# Tuning a nanobody against a MoaF-like protein

The target was a MoaF-like domain-containing protein from Amycolatopsis, and the binder a 120-residue nanobody.

Target sequence: MNDFPLTGQIWRIDYGEIAFEHDYRVPGKLSFVLPTDGSTMTVDLAVTKLRDNLYLLRFEDGGYASMVAIEDLAANTVNTTMFVHHDSSMMNFTGKISRVDA

Starting nanobody: DVQLVESGGGLVQAGGSLGLSCAASGTTISGNNMGWYRQAPGKQREMVATSLYYGFNKYADSAKGRFTISRDNAKNTVYLQMNSLKPEDTAVYYCNYFYVYTYDDDGNYWGQGTQVTVSS

Modelled complex:
């Protein structure tokens, strides 16, 4: 059983210039607000435990982009790659994560 | 139909600043990618800045630290603030709208362009 330890929680993902609140309260799902129009996006979340405190997260938005993120729960950091399907470009973002619903 | 109208171009001395605007009609900029491209005479059009619908911004290396893309959803307008301008920034600047959830160029729309000229 691959339990994601952040399931049931809400976390801030702060990339500096932009931040998101990742809502993990529904198992197997991730919800967040798009800052460009205020809408909520809900996606399927695939999680792989790489080792203690290190998780690989994967989700996509239904056609435009795929996200692969490594969350380090010991350092409270994230390294995210966004793959844009249309032009095959990749963007990388690094940031800090913190729990907000405690 | 999507229409994009750029404004704010002009002549500016090197080291100066200029703000470009792109007003969109026939669609909303909310939830879609907006960008600025430029084309100098005899060169290919190149990306300058893109505001992604996720809210991330992407910049060409030549623009990083000097140019800032931003949006005003209430005015349905995207902006490019250009600081520390150099003569090599001289070009026609085009606003770009990319309709998300397409896998080809059919989703791209372009404005008419606005001339930016930077004198030494």
């Amino acid at each position: 059983m691959n339990d994601f330890p952040l399931t049931g929680q809400i976390w801030r993902i702060d990339y500096g210039e932009i931040a998101f609140e990742h809502d993990y309260r529904v198992p197997g799902k991730l919800s967040f607000v798009l800052p460009t129009d205020g809408s909520t996006m809900t996606v399927d979340l695939a999680v792989t435990k790489l080792r203690d405190n290190l998780y690989l997260l994967r989700f996509e938005d239904g056609g435009y982009a795929s996200m692969v993120a490594i969350e380090d729960l010991a350092a409270n950091t994230v390294n995210t790659t966004m793959f844009v399907h249309h032009d095959s470009s990749m963007m990388n973002f690094t940031g800090k994560i913190s729990r907000v619903d405690a | 139909d999507v229409q994009l109208v750029e404004s704010g171009g002009g002549l500016v001395q090197a080291g100066g600043s200029l703000g470009l605007s792109c007003a969109a009609s026939g669609t909303t900029i909310s939830g879609n990618n907006m960008g600025w491209y430029r084309q100098a005479p005899g060169k290919q059009r190149e990306m300058v800045a893109t505001s992604l619908y996720y809210g991330f911004n992407k910049y060409a290396d030549s623009a990083k630290g000097r140019f800032t893309i931003s949006r005003d959803n209430a005015k349905n307008t995207v902006y490019l603030q250009m600081n520390s301008l150099k003569p090599e920034d001289t070009a026609v600047y085009y606003c770009n709208y990319f309709y998300v959830y397409t896998y080809d160029d059919d989703g791209n729309y372009w404005g008419q362009g606005t001339q930016v000229t930077v004198s030494s």

The site spanned strands rich in hydrophobic side chains, including target F20, L34, Y64, M82 and F93, and loops bearing T36, D37, H86 and D87. Each chain is numbered sequentially, without an antibody numbering scheme. All structures and effects described here come from computational prediction, not experiment.

Each round introduced nanobody mutations into the template, the best design up to that point.

## 1. F98Y

This mutation added a hydroxyl to F98 in CDR3, whose contacts were unknown because the starting nanobody could not be docked reliably. It was predicted to be neutral. The placement remained uncertain, and the template stayed.

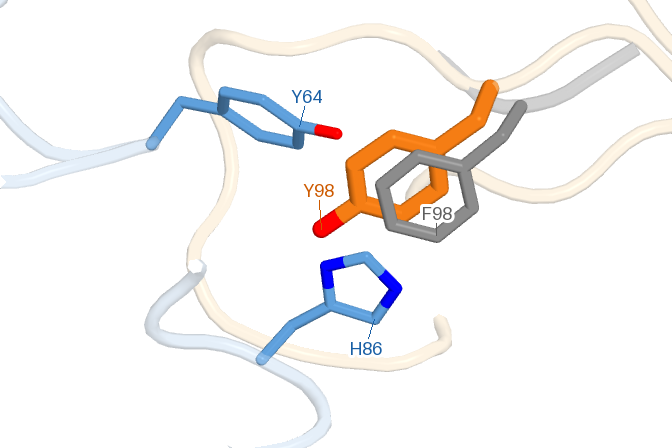
F98Y near target Y64 and H86, with the old side chain gray, the new one orange and target residues blue. Throughout, dashed lines are the polar contacts of just the one model drawn; the text follows the consensus of the predictions, so the two can differ.

## 2. Y53R

Y53 in CDR2, likewise without assignable partners, became arginine. The modelled interface improved greatly, and this became the template. R53 formed a salt bridge with target D61, hydrogen-bonded to the T36 backbone and lay against L34 and Y64. Its long stem and charged tip probably anchored the complex by satisfying greasy and polar neighbours together.

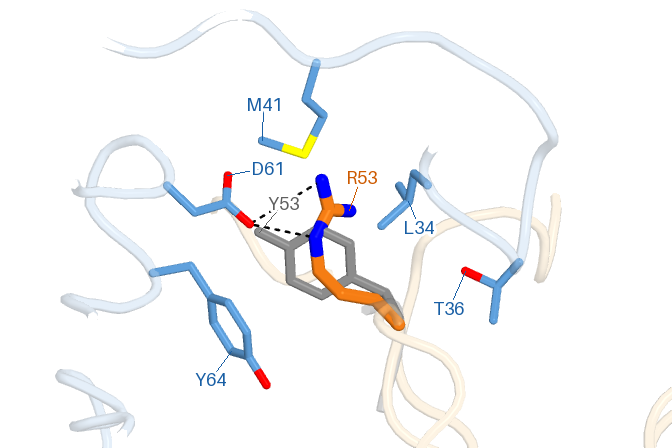
Y53R with target L34, T36, M41, D61 and Y64.

## 3. F98G

Glycine replaced F98, which now rested against target Y64 and H86. The predicted effect was neutral, leaving the template unchanged. Position 98 lost its contacts and others slipped, but nanobody Y101 reached target Y64 and nanobody Y54 reached target F32, perhaps compensating.

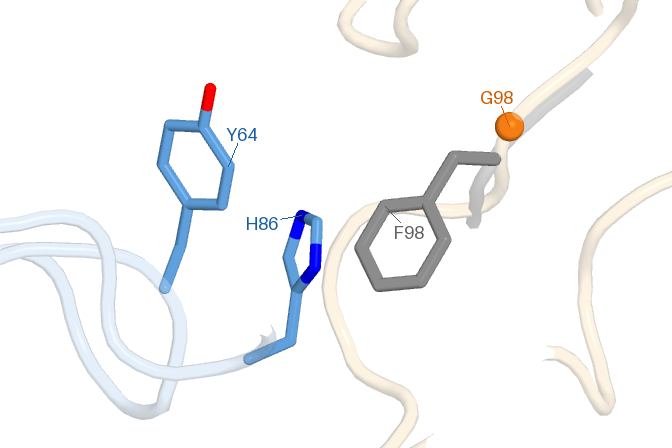
F98G with target Y64 and H86.

## 4. G31T

G31 in CDR1, whose backbone hydrogen-bonded to target T36, became threonine. This was predicted to weaken binding. T31 touched target D37 instead, and although nanobody S30 picked up a bond to T36, R53 lost target L34. A branched side chain may have hindered the loop's close approach.

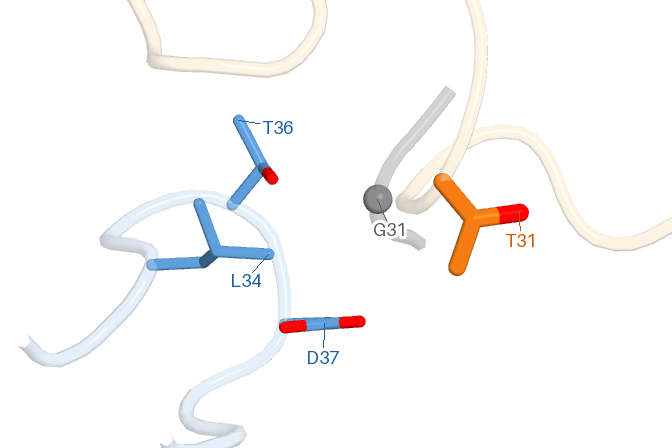
G31T with target L34, T36 and D37.

## 5. G31N, Y54V, F56D, N57M

Besides G31, three CDR2 residues changed. Y54 had contacted target L34, Y64 and M82 and hydrogen-bonded to D61; F56 had nestled among target Y15, I18, F20 and F93; N57 had grazed target E17. The modelled interface deteriorated sharply, leaving no reliable placement. Losing two rings and putting a charge in a hydrophobic patch were plausible causes, though none was isolated.

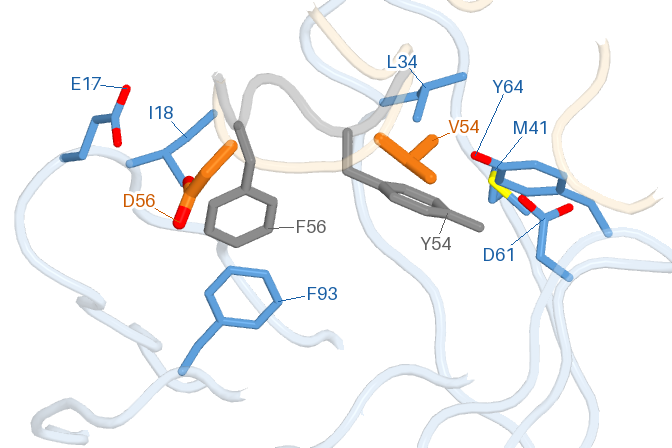
Y54V and F56D, laid onto the earlier pose, with target residues including L34, D61 and F93.

## 6. N57I

Here N57, at the fringe of target E17, changed alone. Isoleucine was predicted to be deleterious. It only brushed target M91, while nanobody F98 lost target Y64. Such marginal contacts offered no clear explanation.

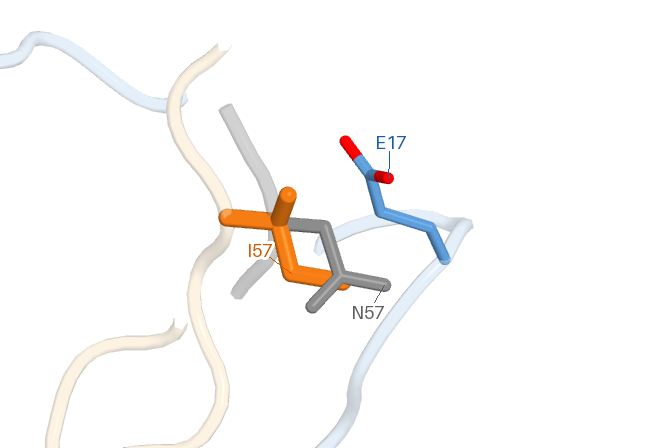
N57I with target E17.

## 7. Y101F

This mutation removed the hydroxyl from Y101, a CDR3 residue hydrogen-bonded to target D61. The modelled interface deteriorated. F101 found no stable partner, suggesting that the hydroxyl had held the ring at the interface.

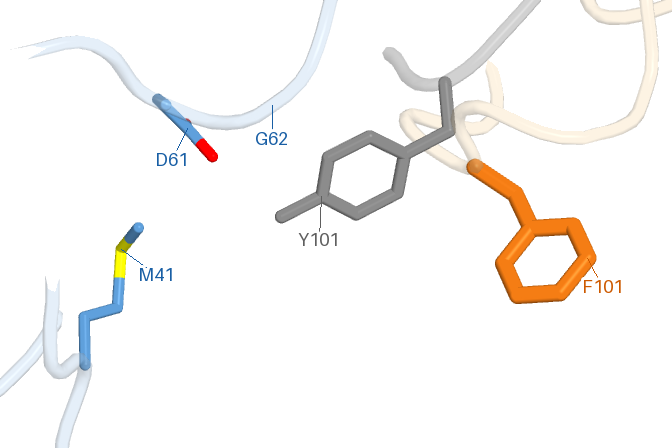
Y101F with target M41, D61 and G62.

## 8. R53W

Tryptophan replaced R53, the partner of target L34, T36, D61 and Y64. Predicted binding weakened drastically, and the docking became uncertain. Like the original tyrosine, tryptophan offered bulk but no charge to pair with D61.

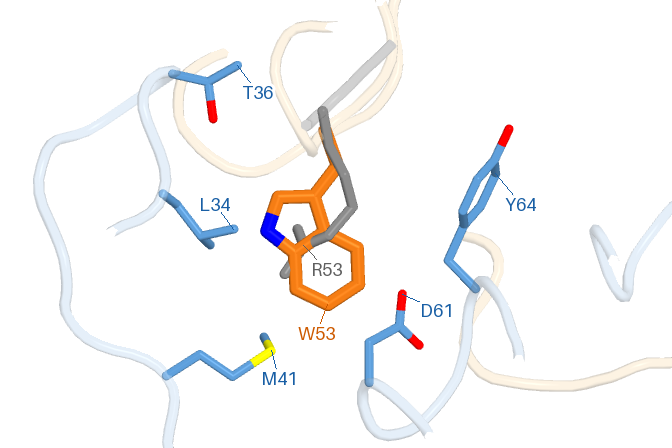
R53W with target L34, T36, M41, D61 and Y64.

## 9. G31R, G55T, F56L, F98Y

G31 had bonded to target T36, and G55 in CDR2 had skimmed target I18 and T36. F56 had occupied the hydrophobic patch, and F98 had met target Y64 and H86. Together, the mutations were predicted to be strongly deleterious. No dependable pose remained; replacing both glycines may have crowded T36, but the effects could not be separated.

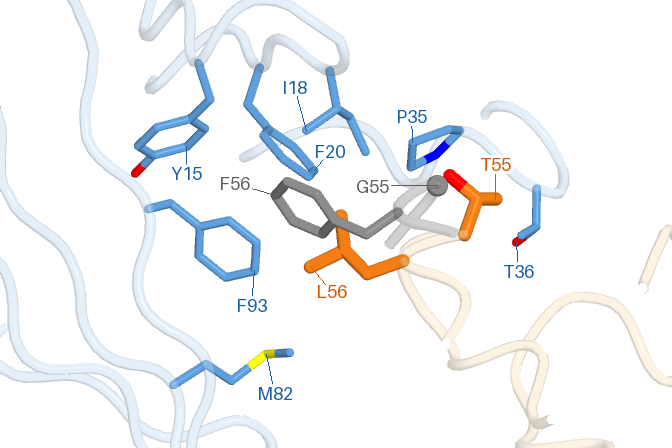
F56L and G55T with target residues including I18, F20, T36 and F93.

## 10. R53N, Y54F, N57L, Y101F

R53, Y54 and Y101 had all bonded to target D61, while N57 lay near target E17. With these four replaced, the modelled interface deteriorated severely and the orientation was undefined. Removing three partners of one carboxylate was a likely cause, without implicating any single mutation.

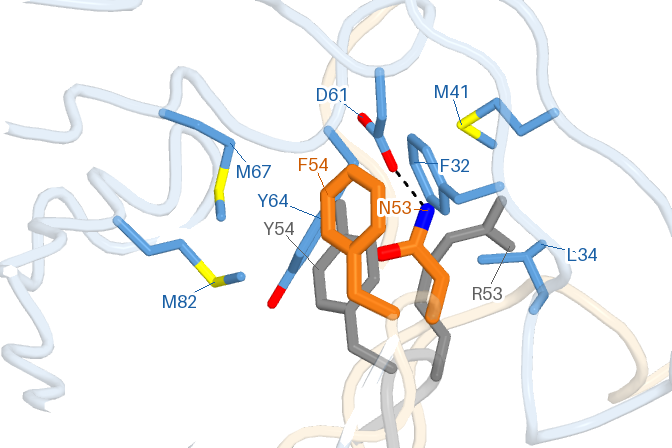
Y54F and R53N with target residues including L34, D61 and Y64.

## 11. G55I

Isoleucine replaced G55, which lightly touched target I18 and T36. This alone was predicted to weaken binding greatly, and no convincing complex emerged. The loop probably needed glycine's small size or its unusual backbone freedom.

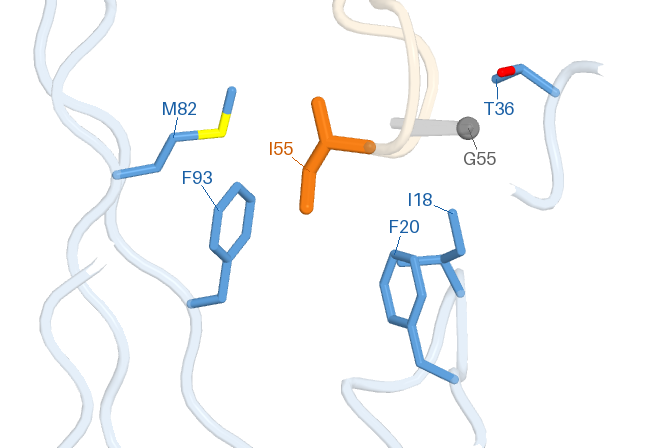
G55I with target I18, F20, T36, M82 and F93.

## 12. R53S

R53, which reached target D61 and T36 while lying against L34 and Y64, was shortened to serine. The prediction was strongly deleterious, with no settled binding mode. Since both large and small uncharged residues had fared poorly here, arginine's combination of reach and charge seemed to matter.

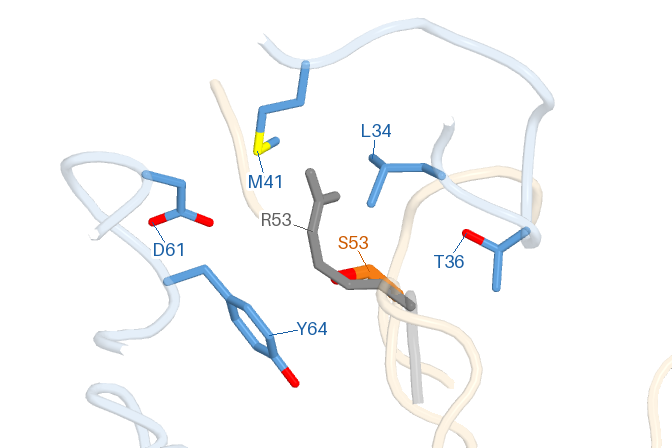
R53S with target L34, T36, M41, D61 and Y64.

## 13. F98Y

The first mutation returned, now with R53 present and F98 against target Y64 and H86. It was predicted to be beneficial and entered the template. Y98 kept both partners, and nanobody Y103 gained target G63 and Y64. The hydroxyl made no identified bond, so it may have acted by repositioning CDR3, a benefit perhaps invisible until the complex was anchored.

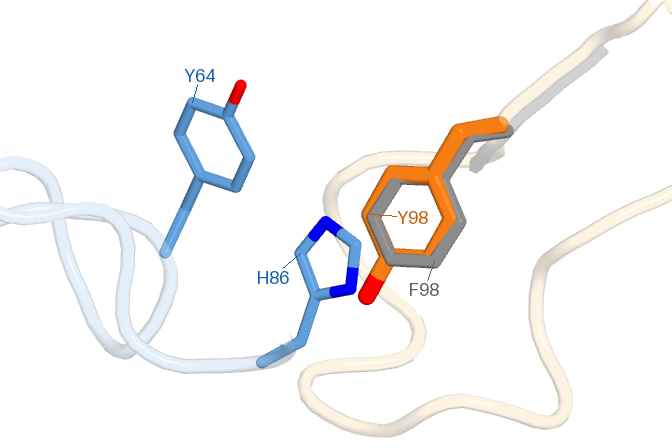
F98Y with target Y64 and H86.

## 14. V100F

V100 in CDR3, which leaned on target Y64, was enlarged to phenylalanine. The modelled interface deteriorated. F100 touched target G63 and Y64, but nanobody Y98 and Y103 both lost Y64, as though the new ring had displaced them.

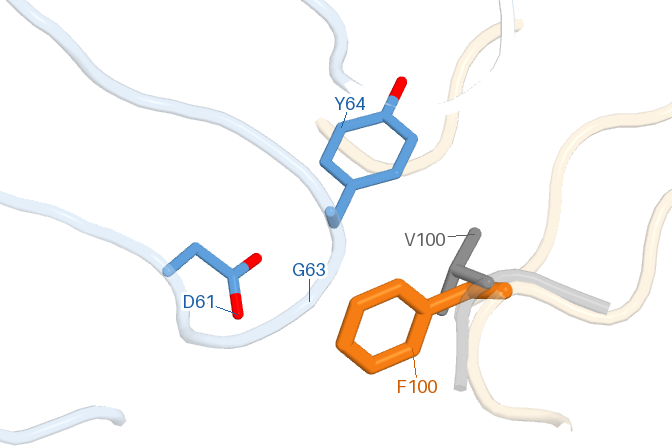
V100F with target D61, G63 and Y64.

## 15. S30G, N33D, T102N, Y103R

In CDR1, S30 had contacted target D37 and N33 had hydrogen-bonded to target Y64. In CDR3, T102 had no lasting partner and Y103 lay against target G63 and Y64. The combination was predicted to strengthen binding and became the template.

D33 hydrogen-bonded to both target Y64 and H86, a role suited to a carboxylate. G30 and R103 made only glancing contacts, and N102 no persistent ones. Nanobody K58 gained a salt bridge to target D87 and a hydrogen bond to S89, while G31 lost its backbone-to-backbone bond with target T36. D33 was a plausible contributor, but was never tested alone.

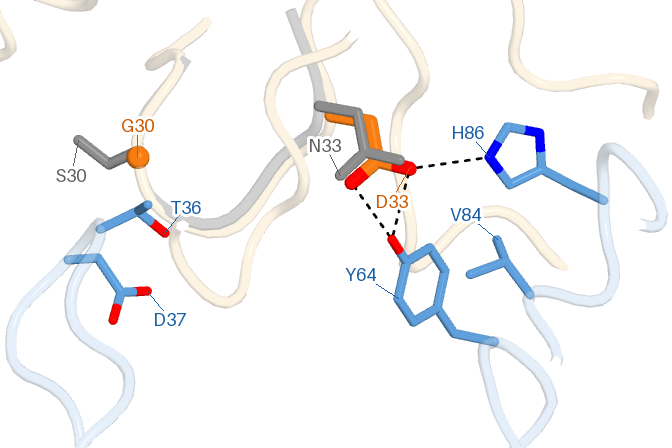
N33D and S30G with target T36, D37, Y64, V84 and H86.

## 16. G55P

Proline replaced G55, still at the edge of target I18 and T36. The mutation was predicted to be strongly deleterious. P55 contacted target I18, P35 and T36, but nanobody R71 lost T36 and Y54 exchanged target A65 for F20. As with isoleucine, the loop probably accommodated a larger, more constrained residue poorly.

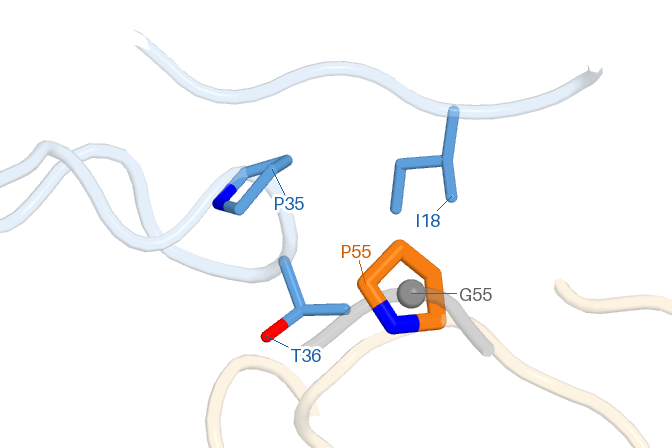
G55P with target I18, P35 and T36.

## What the target wants

The best design came from round 15 and carried S30G, N33D, Y53R, F98Y, T102N and Y103R. Its modelled interface was confident and far better than that of the start.

Final nanobody: DVQLVESGGGLVQAGGSLGLSCAASGTTIGGNDMGWYRQAPGKQREMVATSLRYGFNKYADSAKGRFTISRDNAKNTVYLQMNSLKPEDTAVYYCNYYYVYNRDDDGNYWGQGTQVTVSS

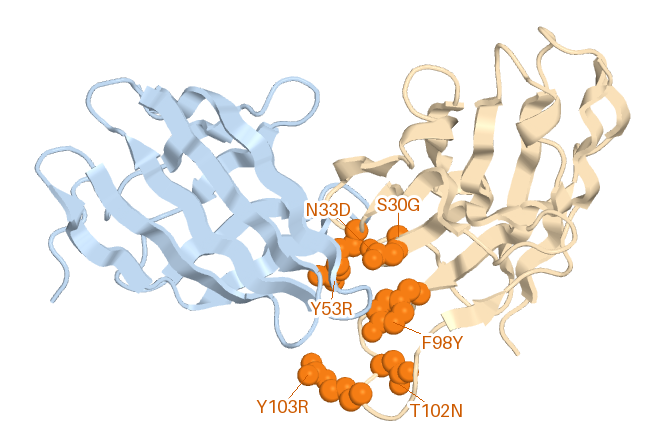
The final complex, with the target pale blue, the nanobody pale orange and side chains differing from the start as orange spheres.

The predictions favored an interface centred on CDR2, with the clearest evidence for arginine at 53 paired with target D61. Beside it, Y54 supplied a ring and another bond to D61, and F56 covered the hydrophobic patch around target F20 and F93, although neither was mutated alone.

Around target Y64 and H86, the models favored tyrosine at nanobody position 98 and a compact valine at 100, with D33 accepting hydrogen bonds. Nanobody K58 paired with target D87, while G31 and framework R71 and N73 held target T36.

The predictions argued against uncharged residues at 53, replacing the glycines at 31 and especially 55, enlarging V100, putting isoleucine at 57, or removing the Y101 hydroxyl, though its bond to target D61 was not among the final contacts. Extra contacts at a mutated position did not ensure a better modelled interface when neighbouring residues lost theirs.